# Mutating a nanobody against an Ammoniphilus GAF domain-containing protein

The target was a GAF domain-containing protein from Ammoniphilus, possibly one domain of it: MSMAADIVTLELIAAVHQVTEVDQTTYDHLVHRLQNQVAHFDWVGIYLLDSLNEYDLKASSGDQMPESIARKAILQVPITSSCEEVLGRITVTSKTAIAFDESDYTSLEALAYEIGKKVEQSLKNHQ

The starting nanobody (numbered sequentially, like the target): QVQLVESGGGSVQAGGSLRLSCAASGSLLLFAAVAWFRQAPGKGREGVAVIAIEKEYADAVKGRFTISQDNAKNTLYLQMNSLKPEDTAMYYCAALDYRQIGGDGLDPTNYDYWGQGTQVTVSS

Predicted starting complex, target first:
Amino acid sequence: MSMAADIVTLELIAAVHQVTEVDQTTYDHLVHRLQNQVAHFDWVGIYLLDSLNEYDLKASSGDQMPESIARKAILQVPITSSCEEVLGRITVTSKTAIAFDESDYTSLEALAYEIGKKVEQSLKNHQ
Amino acid sequence: QVQLVESGGGSVQAGGSLRLSCAASGSLLLFAAVAWFRQAPGKGREGVAVIAIEKEYADAVKGRFTISQDNAKNTLYLQMNSLKPEDTAMYYCAALDYRQIGGDGLDPTNYDYWGQGTQVTVSS
Repeated sequence: MSMAADIVTLELIAAVHQVTEVDQTTYDHLVHRLQNQVAHFDWVGIYLLDSLNEYDLKASSGDQMPESIARKAILQVPITSSCEEVLGRITVTSKTAIAFDESDYTSLEALAYEIGKKVEQSLKNHQ
Repeated sequence: QVQLVESGGGSVQAGGSLRLSCAASGSLLLFAAVAWFRQAPGKGREGVAVIAIEKEYADAVKGRFTISQDNAKNTLYLQMNSLKPEDTAMYYCAALDYRQIGGDGLDPTNYDYWGQGTQVTVSS
């Protein structure tokens, strides 16, 4: 269904809520579910910022990192703290040039927001 | 409210080097892409280099130009080496908001924010 992103991300938000910290198993689950269940999501990656403010790929749905953005659709949403500081991002690509709509963006933004809350909490606990 | 201000342009002999800077009024990490474009007299704007998922360069500048950013200073750079007369153009810094819905990172019509430009002139 064309609205699959909405449904998939609601289920993934529920999964994120059930964990105290988003561990590697959870990150892997998120990217694989998004890629497998949303037909036009051909590659999904989740990045977190490291201590040098560089993006570090935490999980991806496949072994093929995009080499060029020509002729591909790309959708990116920031993972942010409660203070709107960037903690990471979710990146999705599609082989279909006009693939993403506003619903895809708002669905991923909602998921990224919930991940951000857990990442922020984990950073506080790690101190 | 994003402000982008380029600097570092000037005149240089062929084979020379210049480093362009683009100071942003906010965090570069909030953009889906940051890029350099250029426009020669009588021509359209063309993409030079972009930082998005990865760094990407126009074929004409690969191996000679390097895009980079300093996130602590919110500054985007373009290091231009081995300059040629055909590199003469007004150079623009551009940024695409964090809400990206498809597109070519070297296509100027995809960008939301633009600087005023800095002139680069390469003489024979």

None of these binders was made or tested, and all structures and binding effects are computed predictions.

## Design 1: Y98->F

With Y98->F in the binder's CDR3, the modelled interface improved greatly. Tyrosine had rested against target P78 and Y105, whereas phenylalanine lay against the strand residues Q76, V77, P78 and R89. Losing the hydroxyl probably let the ring settle onto their nonpolar parts. Binder A32 also switched its backbone hydrogen bond from target Q76 to R89. This design became the baseline, the running best on which further mutations were made.

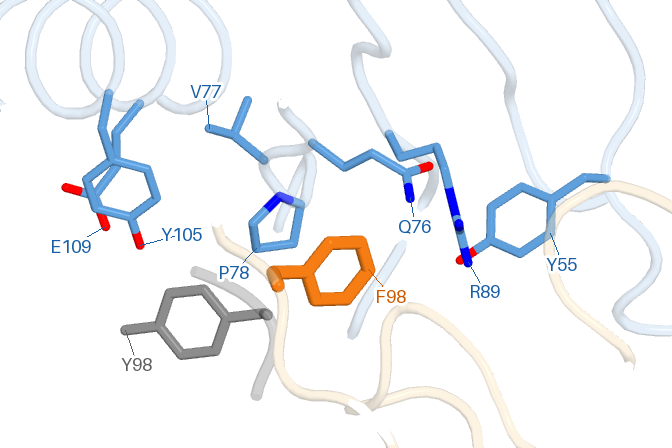
Y98->F near target Q76, V77, P78 and R89, with the old side chain gray, the new one orange and target residues blue. Throughout, dashed lines are the polar contacts of just the one model drawn; the text counts only contacts that most of the models share.

## Design 2: F98->E

F98->E was predicted to be very harmful. The ring's contacts with target Q76 through P78 and R89 gave way to a complex that could not be modelled with confidence. Although glutamate can pair with arginine, this site appeared to need a broad nonpolar surface more than a charge. F98 stayed.

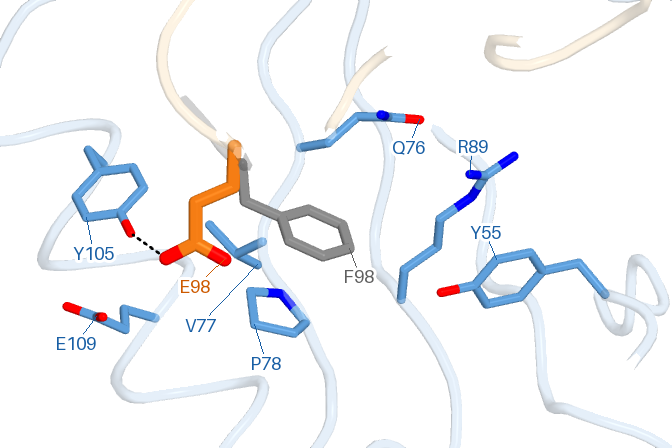
F98->E near target Q76, V77, P78 and R89.

## Design 3: E54->D and G102->Y

Combining E54->D in CDR2 with G102->Y in CDR3 gave what was expected to be a much weaker binder. Binder E54 had no consistent contact, while D54 touched target M65 and formed a salt bridge with R71. Binder position 102 only grazed the target with either residue. The A32 backbone bond to target R89 disappeared, so the new salt bridge came with losses elsewhere. Neither mutation could be blamed individually, and both were dropped.

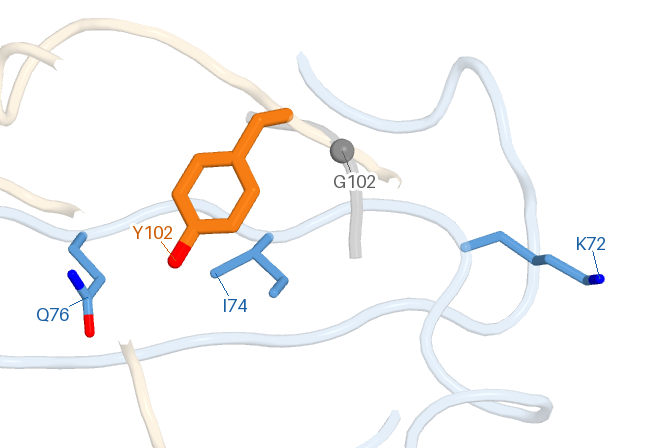
G102->Y near target K72, I74 and Q76.

## Design 4: L29->I and G103->R

L29->I in CDR1 together with G103->R in CDR3 was predicted to bind far worse. Binder L29 had nestled against target L49 and N53, and G103 had skimmed R71, K72 and I74. Afterward, no reliable pose emerged. Branching near the backbone at 29 or a positive charge beside two basic target residues could have been responsible. The baseline stood.

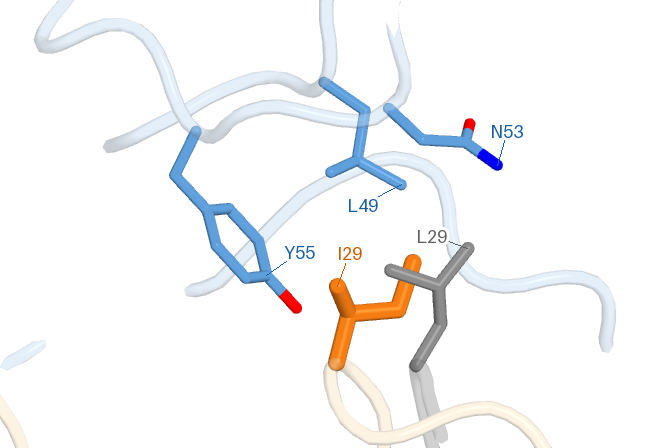
L29->I near target L49, N53 and Y55.

## Design 5: A32->Q

The modelled interface deteriorated sharply with A32->Q in CDR1. Glutamine leaned on target Q76, and the backbone hydrogen bond moved there from R89. Binder I53 also left target Y47 and R89 for I74. Fitting the longer side chain into this baseline may have cost useful contacts around R89, and alanine was retained.

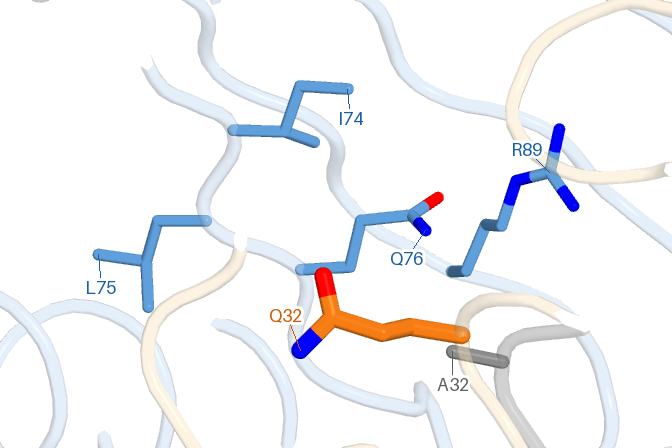
A32->Q near target I74, L75, Q76 and R89.

## Design 6: F31->Q

F31->Q, also in CDR1, was far inferior by the score and was discarded. Both residues merely brushed target R89, and polar contacts were even gained elsewhere, so the contacts did not explain the result. The aromatic ring may have supported the loop's own shape.

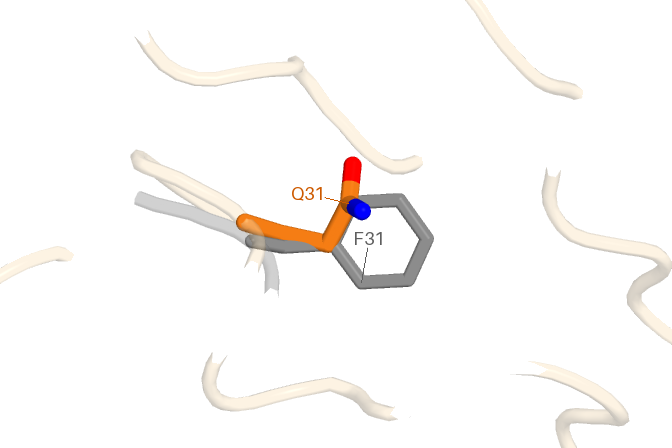
F31->Q, with no target residue close enough to draw.

## Design 7: R99->I

R99->I in CDR3 was predicted to weaken binding greatly. Arginine had made glancing contact with target Y105, and isoleucine did little more at L75 and Q76. Meanwhile, binder A32 and I53 lost their contacts with target R89, and F98 came off Q76. The branched side chain may have unsettled the neighboring ring. The mutation was not kept.

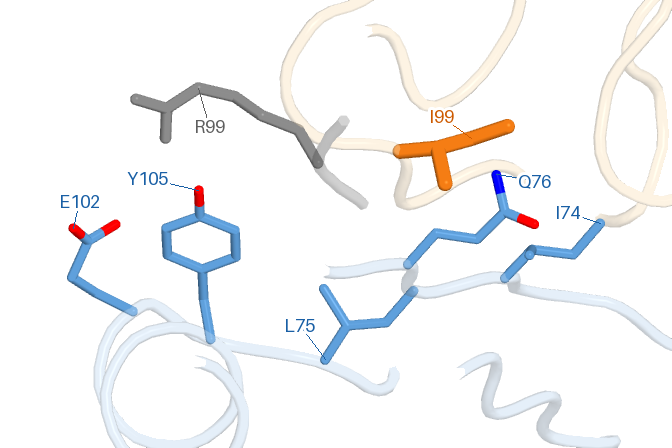
R99->I near target I74, L75, Q76 and Y105.

## Design 8: L29->R

A much weaker binder was expected from L29->R. Arginine still touched target L49 and made a backbone hydrogen bond to Y55, but lost leucine's contact with N53. The binder shifted, gaining some contacts while losing the A32 bond to target R89. A long, charged side chain seemed ill suited to this partly hydrophobic patch, and leucine remained.

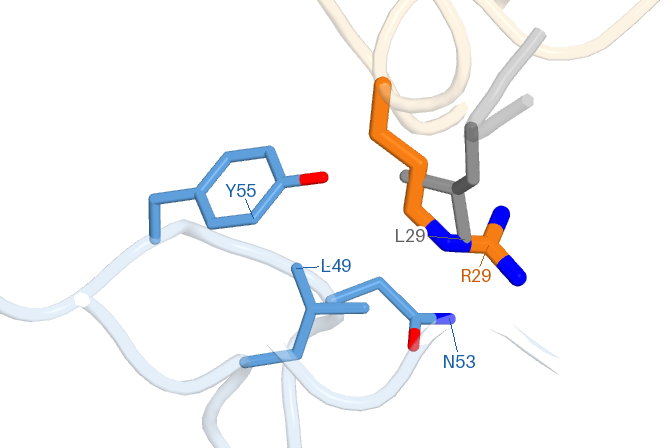
L29->R near target L49, N53 and Y55.

## Design 9: R99->M

R99->M was predicted to be harmful, though less so than isoleucine. Like arginine, methionine hardly reached target Y105. New hydrogen bonds appeared from binder F31 to target R89 and from binder N71 to target N53, leaving the decline unexplained by the contacts. The baseline was unchanged.

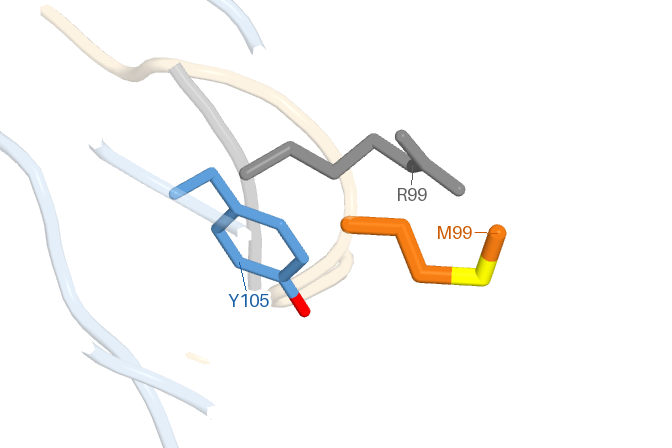
R99->M near target Y105, with the old binder overlaid on the new pose.

## Design 10: A52->V

A52->V in CDR2 was predicted to bind better. Alanine had only grazed target Y55 and R89, whereas valine reached A70 and made a backbone hydrogen bond to R89. Binder E56 also gained a hydrogen bond to target S68. A little more nonpolar bulk probably seated the loop more snugly, and this became the baseline.

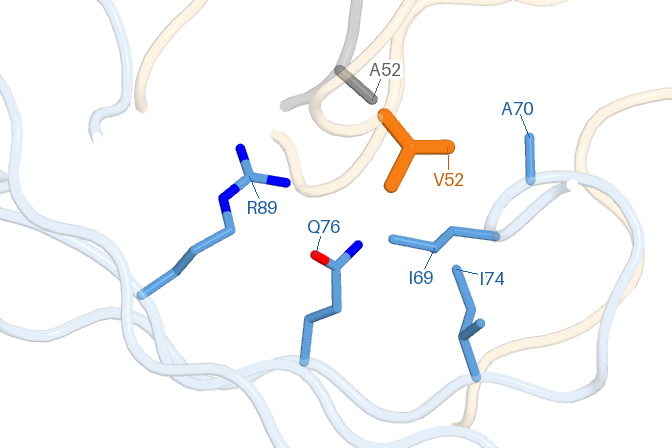
A52->V near target I69, A70, I74 and R89.

## Design 11: A32->Q and R99->G

When A32->Q was paired with R99->G, the modelled interface improved. In the V52 baseline, binder A32 had backbone bonds to target Q76 and R89, while R99 lay against Y105 and formed a salt bridge with E109. Q32 kept the R89 bond and both touched and hydrogen-bonded to Q76. G99 gave up arginine's contacts for a backbone-to-backbone bond with Q76.

The pose shifted. Binder I101 replaced G102 as the backbone partner of target I74, binder Q100 engaged target F100, and the E56 bond to target S68 was lost. Glycine may have let CDR3 lie closer along the target strand. A32->Q alone had been harmful in an earlier baseline, so its effect may depend on context, but R99->G was never isolated and the credit could not be divided. Both were carried forward.

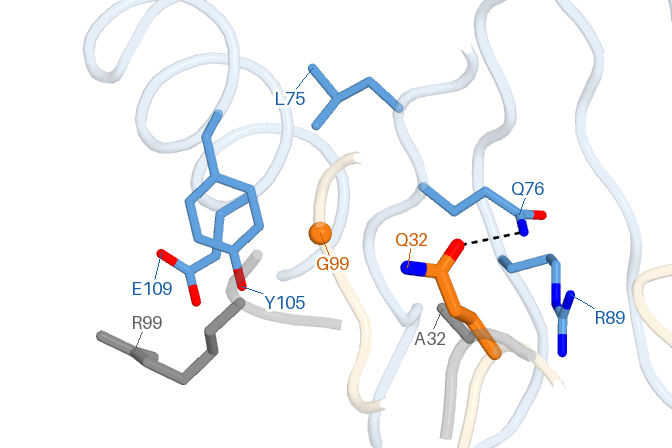
A32->Q and R99->G near target Q76, R89, Y105 and E109.

## Design 12: G99->W

G99->W was expected to make a far weaker binder. Tryptophan rested on target Y105, but the backbone bond to Q76 vanished. Its bulk probably held CDR3 away from the strand, at a cost that the aromatic contact did not repay. Glycine stayed.

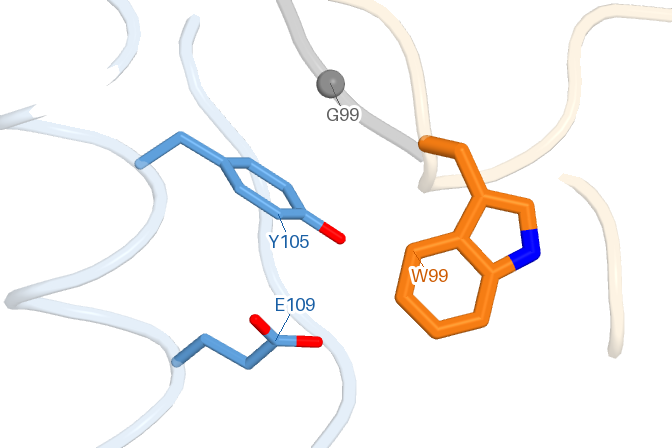
G99->W near target Y105 and E109, with the old binder overlaid on the new pose.

## Design 13: F31->I

With F31->I, the modelled interface deteriorated badly. F31 had a backbone bond to target R89 in this baseline, while isoleucine made no lasting contact. Binder Q32 and I53 lost their hold on R89 too. Since polar and aliphatic replacements both fared poorly, the ring itself may have positioned CDR1. F31 was retained.

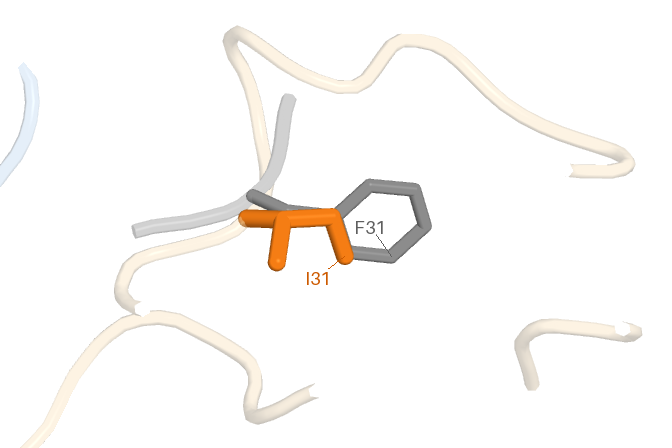
F31->I, with no target residue near enough to show.

## Design 14: F98->L

F98->L was predicted to bind much worse. Leucine touched only target Y105, abandoning Q76, V77, P78 and R89, and binder Q32 lost its hydrogen bonds to Q76 and R89. Hydrophobicity alone was apparently insufficient without the flat ring, so phenylalanine remained.

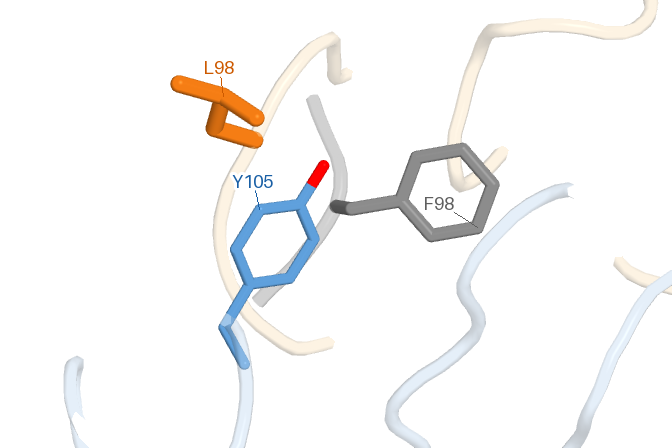
F98->L near target Y105, with the old binder overlaid on the new pose.

## Design 15: G103->E

G103->E was inferior by the score and was not adopted. Glutamate preserved glycine's backbone bond with target K72 and added contact with that residue, but formed no salt bridge. The contacts offered no clear cause, though the loop may have needed glycine's flexibility.

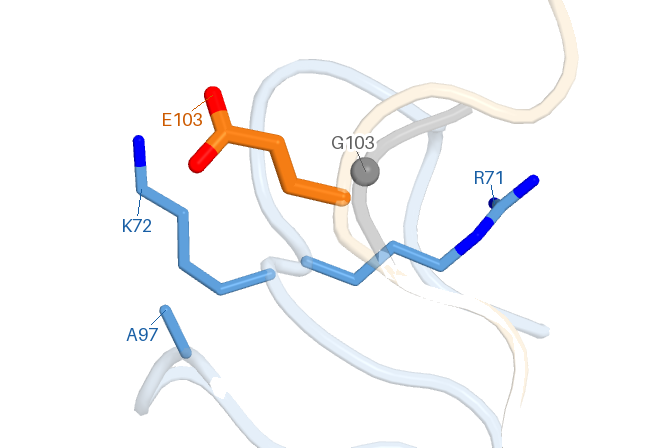
G103->E near target R71, K72 and A97.

## The resulting nanobody

Design 11 was the best overall, carrying A32->Q, A52->V, Y98->F and R99->G. It had a confidently modelled interface and was predicted to bind far better than the starting nanobody.

Its sequence: QVQLVESGGGSVQAGGSLRLSCAASGSLLLFQAVAWFRQAPGKGREGVAVIVIEKEYADAVKGRFTISQDNAKNTLYLQMNSLKPEDTAMYYCAALDFGQIGGDGLDPTNYDYWGQGTQVTVSS

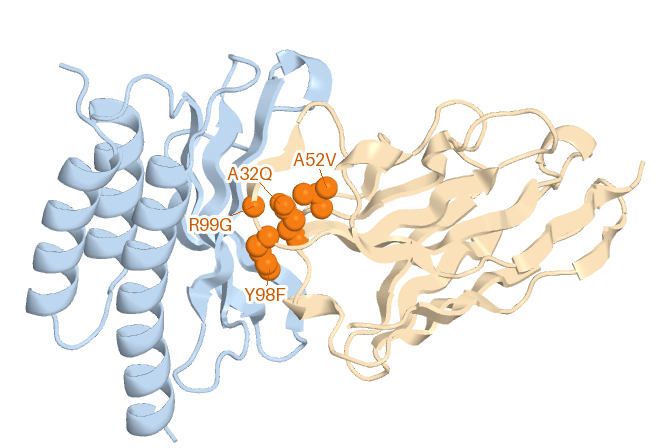
The final complex, with the target pale blue, the binder pale orange and the changed side chains as orange spheres.

## What this target wants from a binder

The predictions favored a CDR3 running along the target strand, with binder G99, I101 and G103 bonded backbone to backbone with target Q76, I74 and K72. Glycine suited 99 and 103 in this arrangement. Position 98 called for phenylalanine, covering target Q76, V77, P78 and R89, while tyrosine, leucine and glutamate were all far poorer.

Target R89 was the other hub, taking hydrogen bonds from the backbones of binder F31, Q32 and V52. The models favored an aromatic ring at 31, a compact hydrophobic valine at 52 and leucine at 29 against target L49 and N53. Glutamine at 32 was favored only alongside V52 and G99. Binder I53 against target Y47, Y55 and R89, Q100 against target F100, E56 paired with target R71, and framework N71 bonded to target N53 completed the interface, though none was mutated.

The predictions argued against charge at binder positions 29, 98 and 103, bulky hydrophobic residues at 99, and removing the ring at 31. A new contact was no guarantee of improvement, particularly when the bonds to target R89 or the strand were lost in exchange.